Side-chain variants of a minibinder for ADP-ribosylation factor

Target, ADP-ribosylation factor: MGNIFGNLLKSLIGKKEMRILMVGLDAAGKTTILYKLKLGEIVTTIPTIGFNVETVEYKNISFTVWDVGGQDKIRPLWRHYFQNTQGLIFVVDSNDRERGNEAREELMRMLAEDELRDAVLLVFANKQDLPNAMNAAEITDKLGLHSLRHRNWYIQATCATSGDGLYEGLDWLANQLKNKK

Starting binder, 64 residues: DEFERRVDEIFEDKDNRFDVLVKKAQAKGVVMDEERRDRFRAKYLVKNHAEIQEMIEALLEELQ

This is the structural model for those sequences.
Amino acid sequence: MGNIFGNLLKSLIGKKEMRILMVGLDAAGKTTILYKLKLGEIVTTIPTIGFNVETVEYKNISFTVWDVGGQDKIRPLWRHYFQNTQGLIFVVDSNDRERGNEAREELMRMLAEDELRDAVLLVFANKQDLPNAMNAAEITDKLGLHSLRHRNWYIQATCATSGDGLYEGLDWLANQLKNKK
Amino acid sequence: DEFERRVDEIFEDKDNRFDVLVKKAQAKGVVMDEERRDRFRAKYLVKNHAEIQEMIEALLEELQ
């Protein structure tokens, strides 16, 4: 069996650059998702005070990942990485009710960026294996997703450690990006 | 603010250096449409990320 997620993403392969940004608060499970996708070598920057980035490339598709929140001083450098972003994945820890408003604020800040105005939004409501996790409907309300205007979005319940939901979410994303041409 | 302006200067310098590389590739016959240029720029930024991060750290210390 080849890489199932790589096969899913084949519909995006071509001359067109595909940049997918994956963000969320620290500990939301973003690195676990990257590992589970098994698309290639994950390049991680050395931790320093500032902006840490993880990337993986699969042919003409790149995933770039970092934490949002708690680092307002370095936000000016983020926009230099937003250019030509077609898909935005926002990962939420569904069991972390205490930081739900923080997650909402960071999501809305990202969506307000001019460079991201045309990006398709996929929300991973992650950690659904935990017994007290908020379901996708609760996360939708917590993040205010129904208030989004003129934004193509979808929410998918996931468990990154098992891989549950990742294919379904990425399938939706791939279909949306294919249709944007 | 001063931090944002200095960050923009850092990336302008990196973009200028990147443009030199693009011109060299074009001189050797590489076709460089906008999509390919953007792909190369993304790879260039990743390759230079450690240096950029060191420059940002130094800038933050300077502006304290």

ADP-ribosylation factor is a small eukaryotic GTPase that regulates membrane traffic. The site considered here includes a largely hydrophobic stretch, formed by Pro47, Ile49 and Phe51 in a loop and Pro76, Leu77 and Tyr81 on a helical segment. It continues across strands bearing Met18, Arg19, Thr55 and Ser62 to polar loop residues, among them Lys16, Glu17, Gln83 and Asn84. All structures and binding outcomes described here are computational estimates, and none has been measured.

The starting binder has no reliably modelled position on the target, so its contacts cannot be assigned. The first design puts tryptophan in place of Val7 in the binder's first helix and asparagine in place of Arg41 in its second. It scores below the start. Its placement is also uncertain, and neither change can be blamed individually.

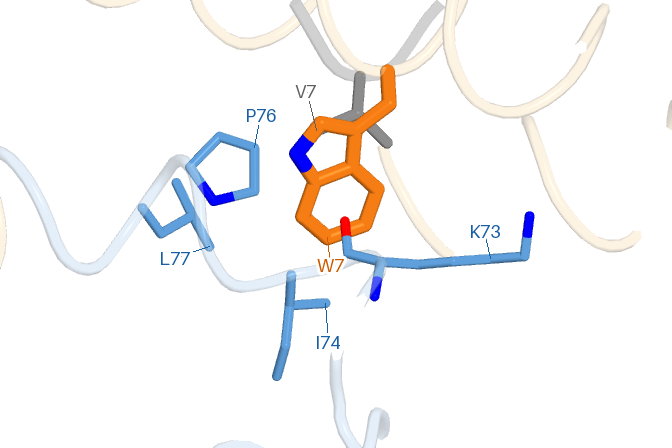
Tryptophan (orange) in place of binder Val7 (gray), with the old binder laid onto the new pose and target Lys73, Ile74, Pro76 and Leu77 in blue. In every panel, a dashed line is a polar contact in that particular model; only those that persist from model to model count as bonds in the text.

Again from the start, glutamate takes the place of Phe3 in the first helix. Predicted binding is weaker. Trading an aromatic ring for a charge may remove useful hydrophobic surface, but there is no dependable model of the complex to support that reading.

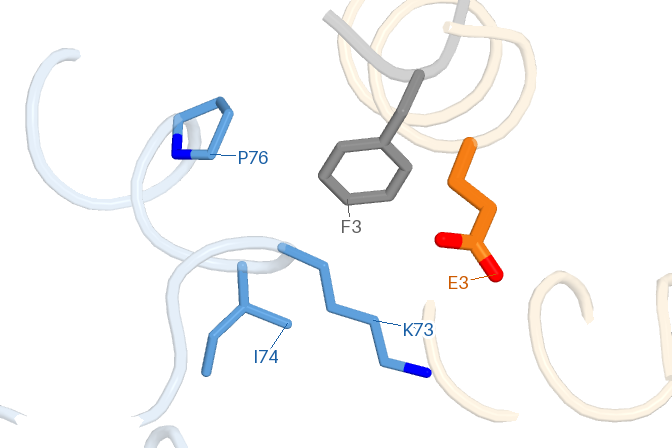
Glutamate in place of binder Phe3, with target Lys73, Ile74 and Pro76.

Methionine in place of Phe11, further along that helix, leaves predicted affinity about where it was. Both side chains are large and nonpolar, which may account for the tie. The binder's position remains unresolved, and the start is still the best design so far.

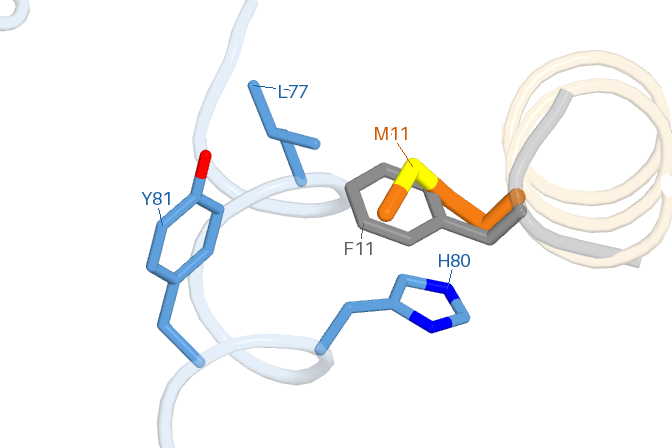
Methionine in place of binder Phe11, with target Leu77, His80 and Tyr81.

In the second helix, tryptophan replaces Glu35, exchanging an acid for a bulky aromatic group. The design scores about level with the start. It too lacks a trustworthy placement, and the change is not kept.

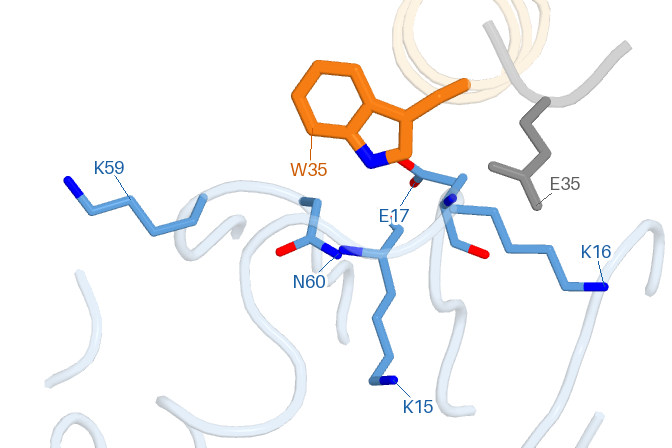
Tryptophan in place of binder Glu35, with target Lys15, Lys16, Glu17 and Asn60.

The next design combines phenylalanine in place of Arg39 with isoleucine in place of Leu45, both in the second helix. The modelled interface improves, and both changes are carried forward. The binder now has a defined position, with Phe39 against target Glu17, Met18 and Ser62, and Ile45 against target Tyr81. The phenyl ring plausibly covers the strand surface while isoleucine supplies a nonpolar partner for the tyrosine, although this design alone cannot separate their contributions.

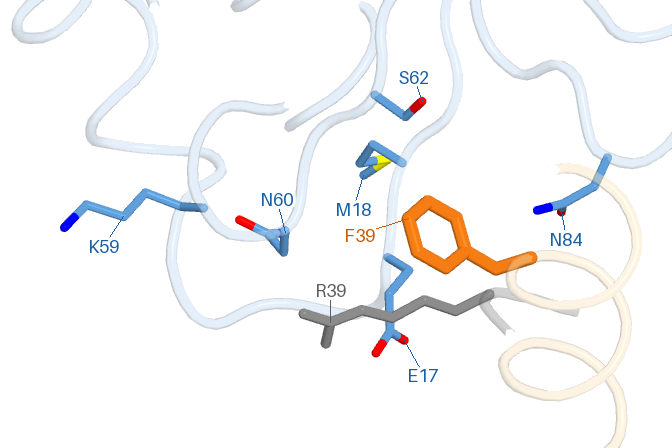
Phenylalanine in place of binder Arg39, with target Glu17, Met18, Asn60 and Ser62.

Methionine is then put in place of Gln64, the binder's terminal loop residue, which makes no lasting contact with the target. Predicted affinity falls, so glutamine stays. Methionine finds no steady partner either. Elsewhere, binder Glu4 gains a salt bridge to target Arg79 and binder Glu57 meets target Thr48, while binder His49 loses target Pro47. These distant shifts do not clearly explain the result.

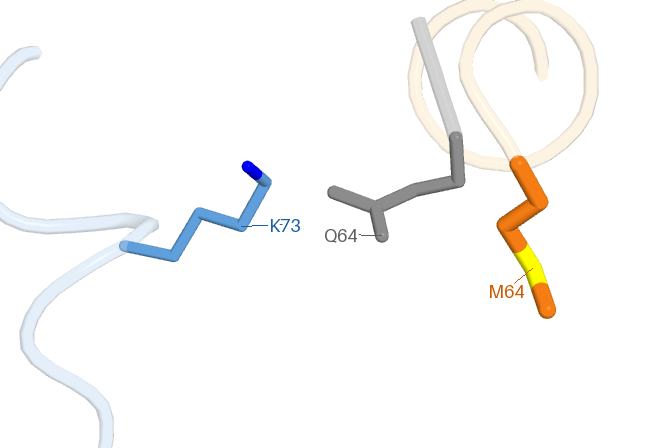
Methionine in place of binder Gln64, with target Lys73.

Another design has lysine in place of Phe39, whose ring lies against target Glu17, Met18 and Ser62. The change is computed to be unfavorable, and the binder can no longer be placed with confidence. Since Ile45 is still present, the defined position appears to depend on Phe39. A flexible, charged chain seems a poor substitute for the ring, even with a target glutamate nearby.

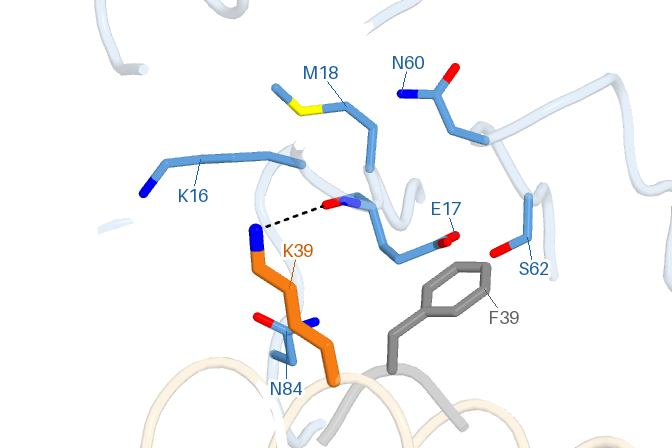
Lysine in place of binder Phe39, with target Lys16, Glu17, Met18 and Ser62.

One helical turn earlier, asparagine takes the place of Glu35, which only grazes target Lys16, Asn84 and Lys181. Predicted binding is stronger, and Asn35 joins Phe39 and Ile45 in the best design so far. It rests against target Lys16 and forms a hydrogen bond to the backbone of target Glu17. The likely advantage is that a short, neutral amide, able both to donate and to accept hydrogen bonds, fits this loop more closely than glutamate does. The earlier tryptophan was tried before the binder had a defined position and is not directly comparable.

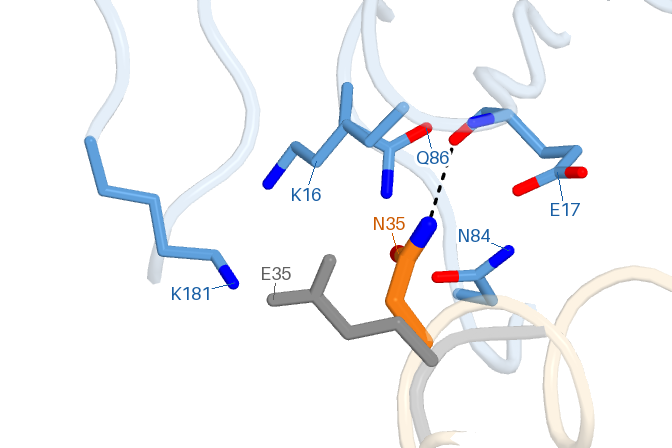
Asparagine in place of binder Glu35, with target Lys16, Glu17, Asn84 and Lys181.

Two changes in the second helix follow together: histidine in place of Asp38, which contacts target Asn84, and tyrosine in place of Ala50, which just reaches target Thr45. The design scores below the best so far and is set aside. His38 keeps the Asn84 contact and Tyr50 lies against target Thr48. Binder Asn35 also gains hydrogen bonding to target Asn84, and Phe39 reaches target Asn60. The added contacts do not account for the decline, which could come from either change.

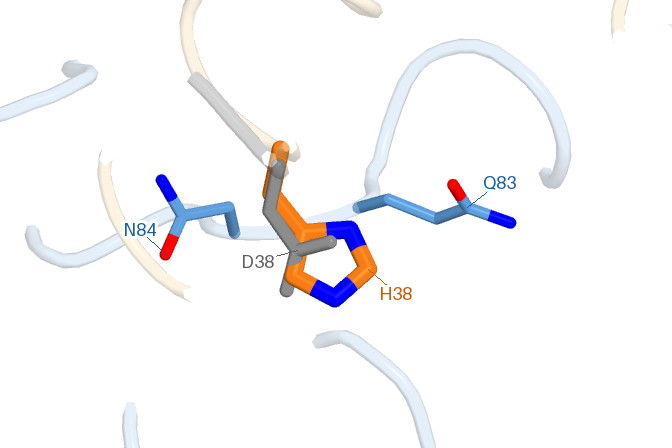
Histidine in place of binder Asp38, with target Gln83 and Asn84.

Serine is tried in place of His49. This second-helix histidine sits among target Thr45, Pro47, Phe51, Val53 and Tyr81, with hydrogen bonds to the Phe51 backbone and to Tyr81. Predicted affinity is essentially unchanged, and histidine is retained. Serine preserves only the Thr45 contact and the bond to Tyr81, but binder Gln53 now bonds to the Phe51 backbone and touches target Ile49, while Phe39 adds target Asn60. The neighboring glutamine may thus make up for much of what the smaller residue gives away.

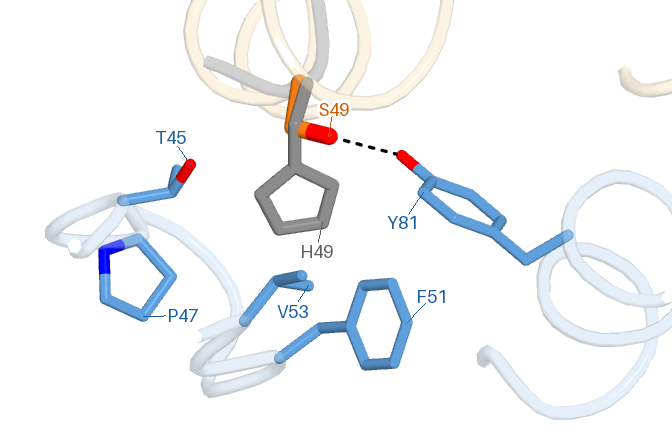
Serine in place of binder His49, with target Thr45, Pro47, Phe51, Val53 and Tyr81.

The following design pairs arginine in place of Phe39 with leucine in place of Gln53, also in the second helix. In the best design so far, Phe39 covers target Glu17, Met18, Arg19 and Ser62, and Gln53 contacts target Pro47 and Phe51. The modelled interface deteriorates sharply. Leu53 lies against target Ile49 and Phe51. Arg39 touches only Glu17, forming a salt bridge, while binder Arg36 loses its own packing and salt bridge with that residue. The new arginine probably displaces an existing ion pair and leaves the strand surface uncovered, though a cost from leucine cannot be excluded.

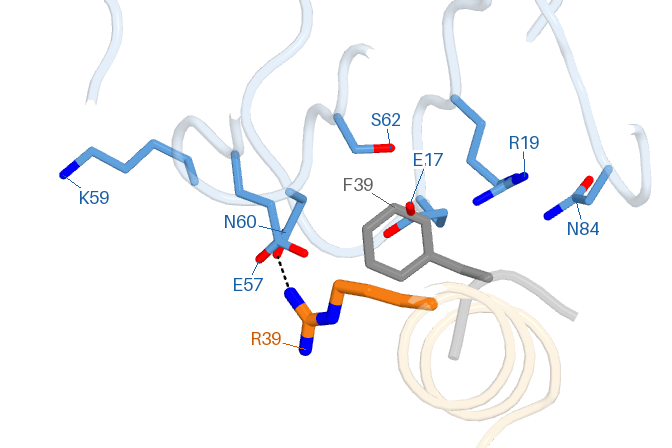
Arginine in place of binder Phe39, with target Glu17, Arg19, Asn60 and Ser62.

Valine in place of Phe39, as a single change, keeps the position nonpolar but removes the ring that spans target Glu17, Met18, Arg19 and Ser62. Predicted binding is far weaker. Valine reaches only target Glu17 and Asn84, and binder Arg36 again loses its hold on Glu17. Taken with the lysine and arginine designs, this suggests that neither length nor hydrophobicity is sufficient, and that the position calls for a broad, flat side chain. Phe39 stays.

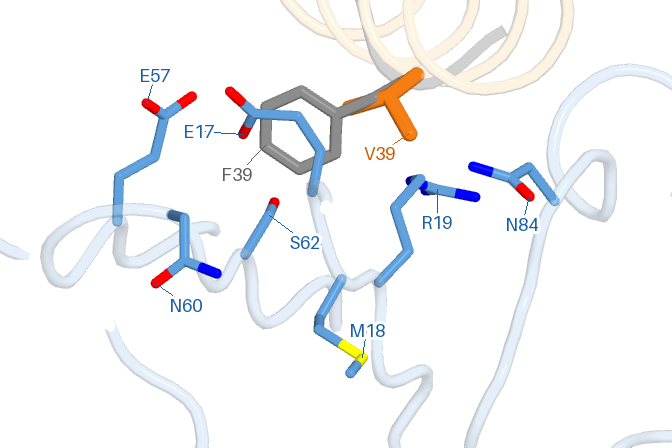
Valine in place of binder Phe39, with target Glu17, Met18, Arg19, Ser62 and Asn84.

Phenylalanine next replaces Ile52, a second-helix residue in marginal contact with target Tyr81. This is computed to be unfavorable and is not kept. The new ring makes no consistent contact with the target, and binder Phe11 loses its packing against Tyr81. The extra bulk may disturb the way the two binder helices meet around that tyrosine.

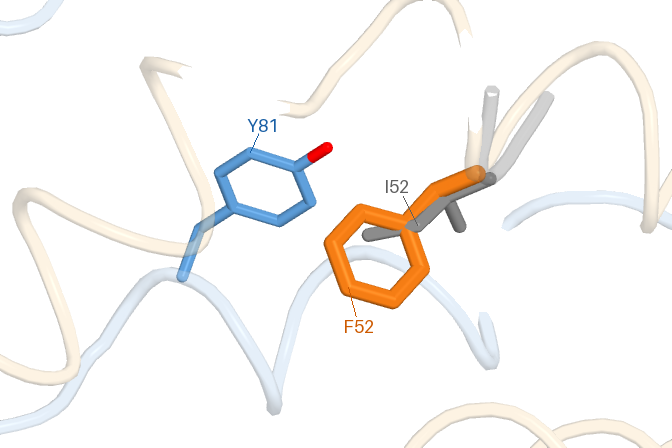
Phenylalanine in place of binder Ile52, with target Tyr81.

A further design has asparagine in place of His49 and aspartate in place of Glu57, two turns along the same helix. His49 makes its contacts with target Thr45, Pro47, Phe51, Val53 and Tyr81, while binder Glu57 hydrogen-bonds to target Thr48 and touches target Ile49. Predicted affinity falls, and both changes are dropped. Asn49 keeps Thr45 and Tyr81 but loses the rest, including the Phe51 backbone bond, and Asp57 merely rests on Thr48. Binder Asn35 gains a bond to target Asn84, and Phe39 adds target Asn60 and Ile61. Unlike in the serine design, Gln53 does not take over the backbone bond. That difference, the shorter reach of aspartate, or both may explain the loss.

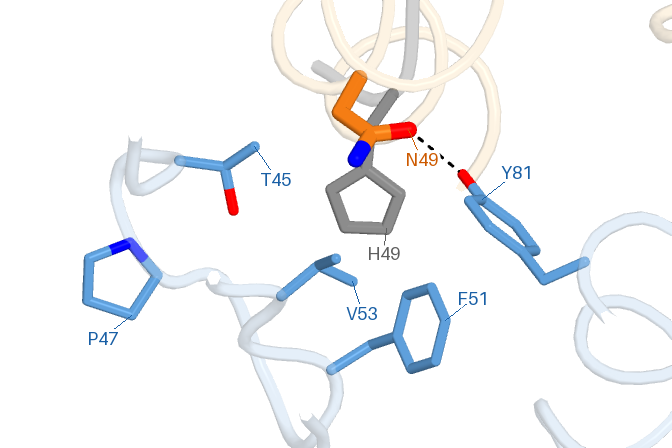
Asparagine in place of binder His49, with target Thr45, Pro47, Phe51, Val53 and Tyr81.

Methionine is put in place of Gln53, which lies against target Pro47 and Phe51. Predicted affinity rises, and this becomes the best design so far. Met53 keeps those contacts and extends to target Ile49 and Leu77. In addition, binder Ile56 meets target Ile49, and binder Asp38 hydrogen-bonds to target Gln83. A flexible, nonpolar chain probably suits this hydrophobic patch better than an amide of similar length, and it bridges the target's loop and helix. Leucine touched less of the patch, but it was tried only alongside Arg39.

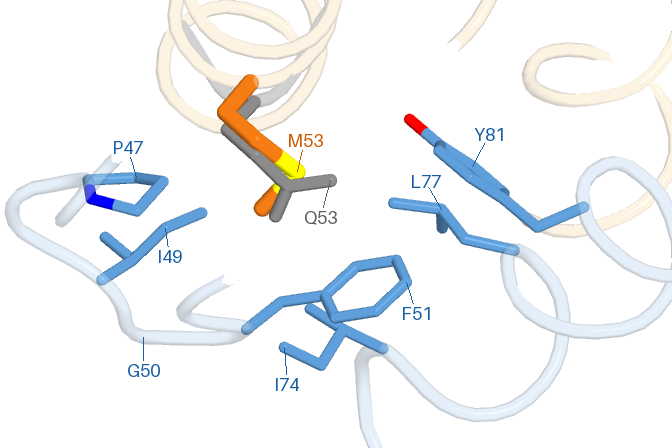
Methionine in place of binder Gln53, with target Pro47, Ile49, Phe51 and Leu77.

With Met53 carried forward, lysine takes the place of Ala42, which sits against target Arg19 from the second helix. The modelled interface deteriorates, so alanine remains. Lys42 still touches Arg19, packs against target Thr64, and hydrogen-bonds to Thr64 and Ser62. Binder Asn35 leaves target Lys16 and bonds to Arg19 and Gln86, binder Asp38 loses its bond to Gln83, and Phe39 loses contact with Arg19. The new hydrogen bonds may not repay the cost of crowding a long, positive side chain beside the target's arginine.

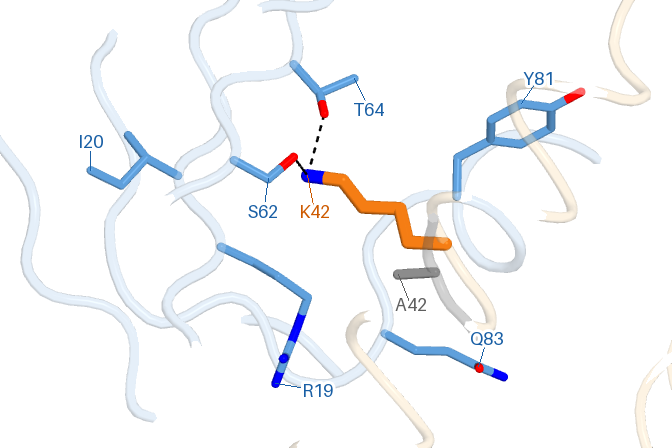
Lysine in place of binder Ala42, with target Arg19, Ser62, Thr64 and Gln83.

Aspartate is tried in place of Phe40, a second-helix residue that only brushes target Glu17. The design scores below the best so far. Asp40 has no stable target partner. Binder Arg36 loses its salt bridge to Glu17 and Ile56 loses target Ile49, although binder Asn35 gains a hydrogen bond to Glu17, Phe39 reaches target Asn60, and Lys43 pairs with target Glu57. The effect is probably indirect: the added negative charge may compete for Arg36, or the lost ring may have supported the binder's own fold.

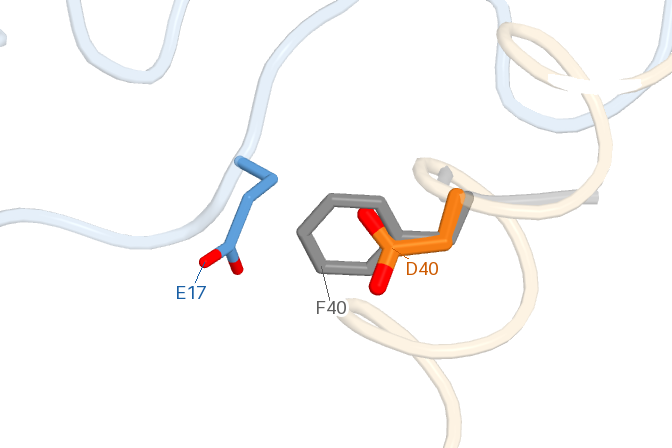
Aspartate in place of binder Phe40, with target Glu17.

The best design overall has asparagine in place of Glu35, phenylalanine in place of Arg39, isoleucine in place of Leu45 and methionine in place of Gln53. Its predicted binding is far stronger than that of the start, and its interface is modelled with confidence.

Final binder: DEFERRVDEIFEDKDNRFDVLVKKAQAKGVVMDENRRDFFRAKYIVKNHAEIMEMIEALLEELQ

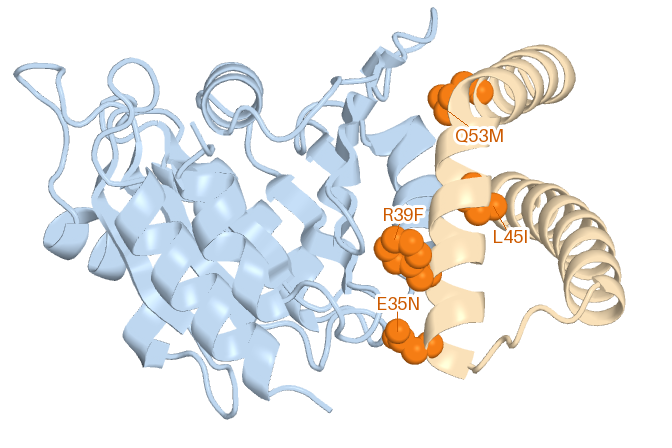
The whole final complex, with the target in pale blue, the binder in pale orange and the side chains that differ from the start as orange spheres.

The predictions favor a binder that lays one long helix across the site with two well-separated nonpolar anchors. Position 39 does best with an aromatic ring over target Glu17, Met18, Arg19 and Ser62, and position 53 with a flexible hydrophobic chain among target Pro47, Ile49, Phe51 and Leu77. Between them, the models favor a small residue at 42 and accept histidine or serine at 49, each hydrogen-bonded to target Tyr81. Binder Ile45 also meets that tyrosine, although its contribution was never isolated. At the polar end, a short amide at 35 bonds to the target backbone, Arg36 pairs with target Glu17, and Asp38 and Arg41 bond to target Gln83. From the first helix, Phe3, Val7 and Phe11 cover target Pro76, Leu77, His80 and Tyr81, while Asp8 pairs with target Arg79.

The predictions disfavor a charged or small side chain at binder position 39, lysine at 42, an acid at 3 or 40, and a bulky ring at 52. Extra contacts alone are a poor guide, since several designs gain them and still score lower. The favored side chains match the local chemistry of the target while leaving their neighbors' interactions intact.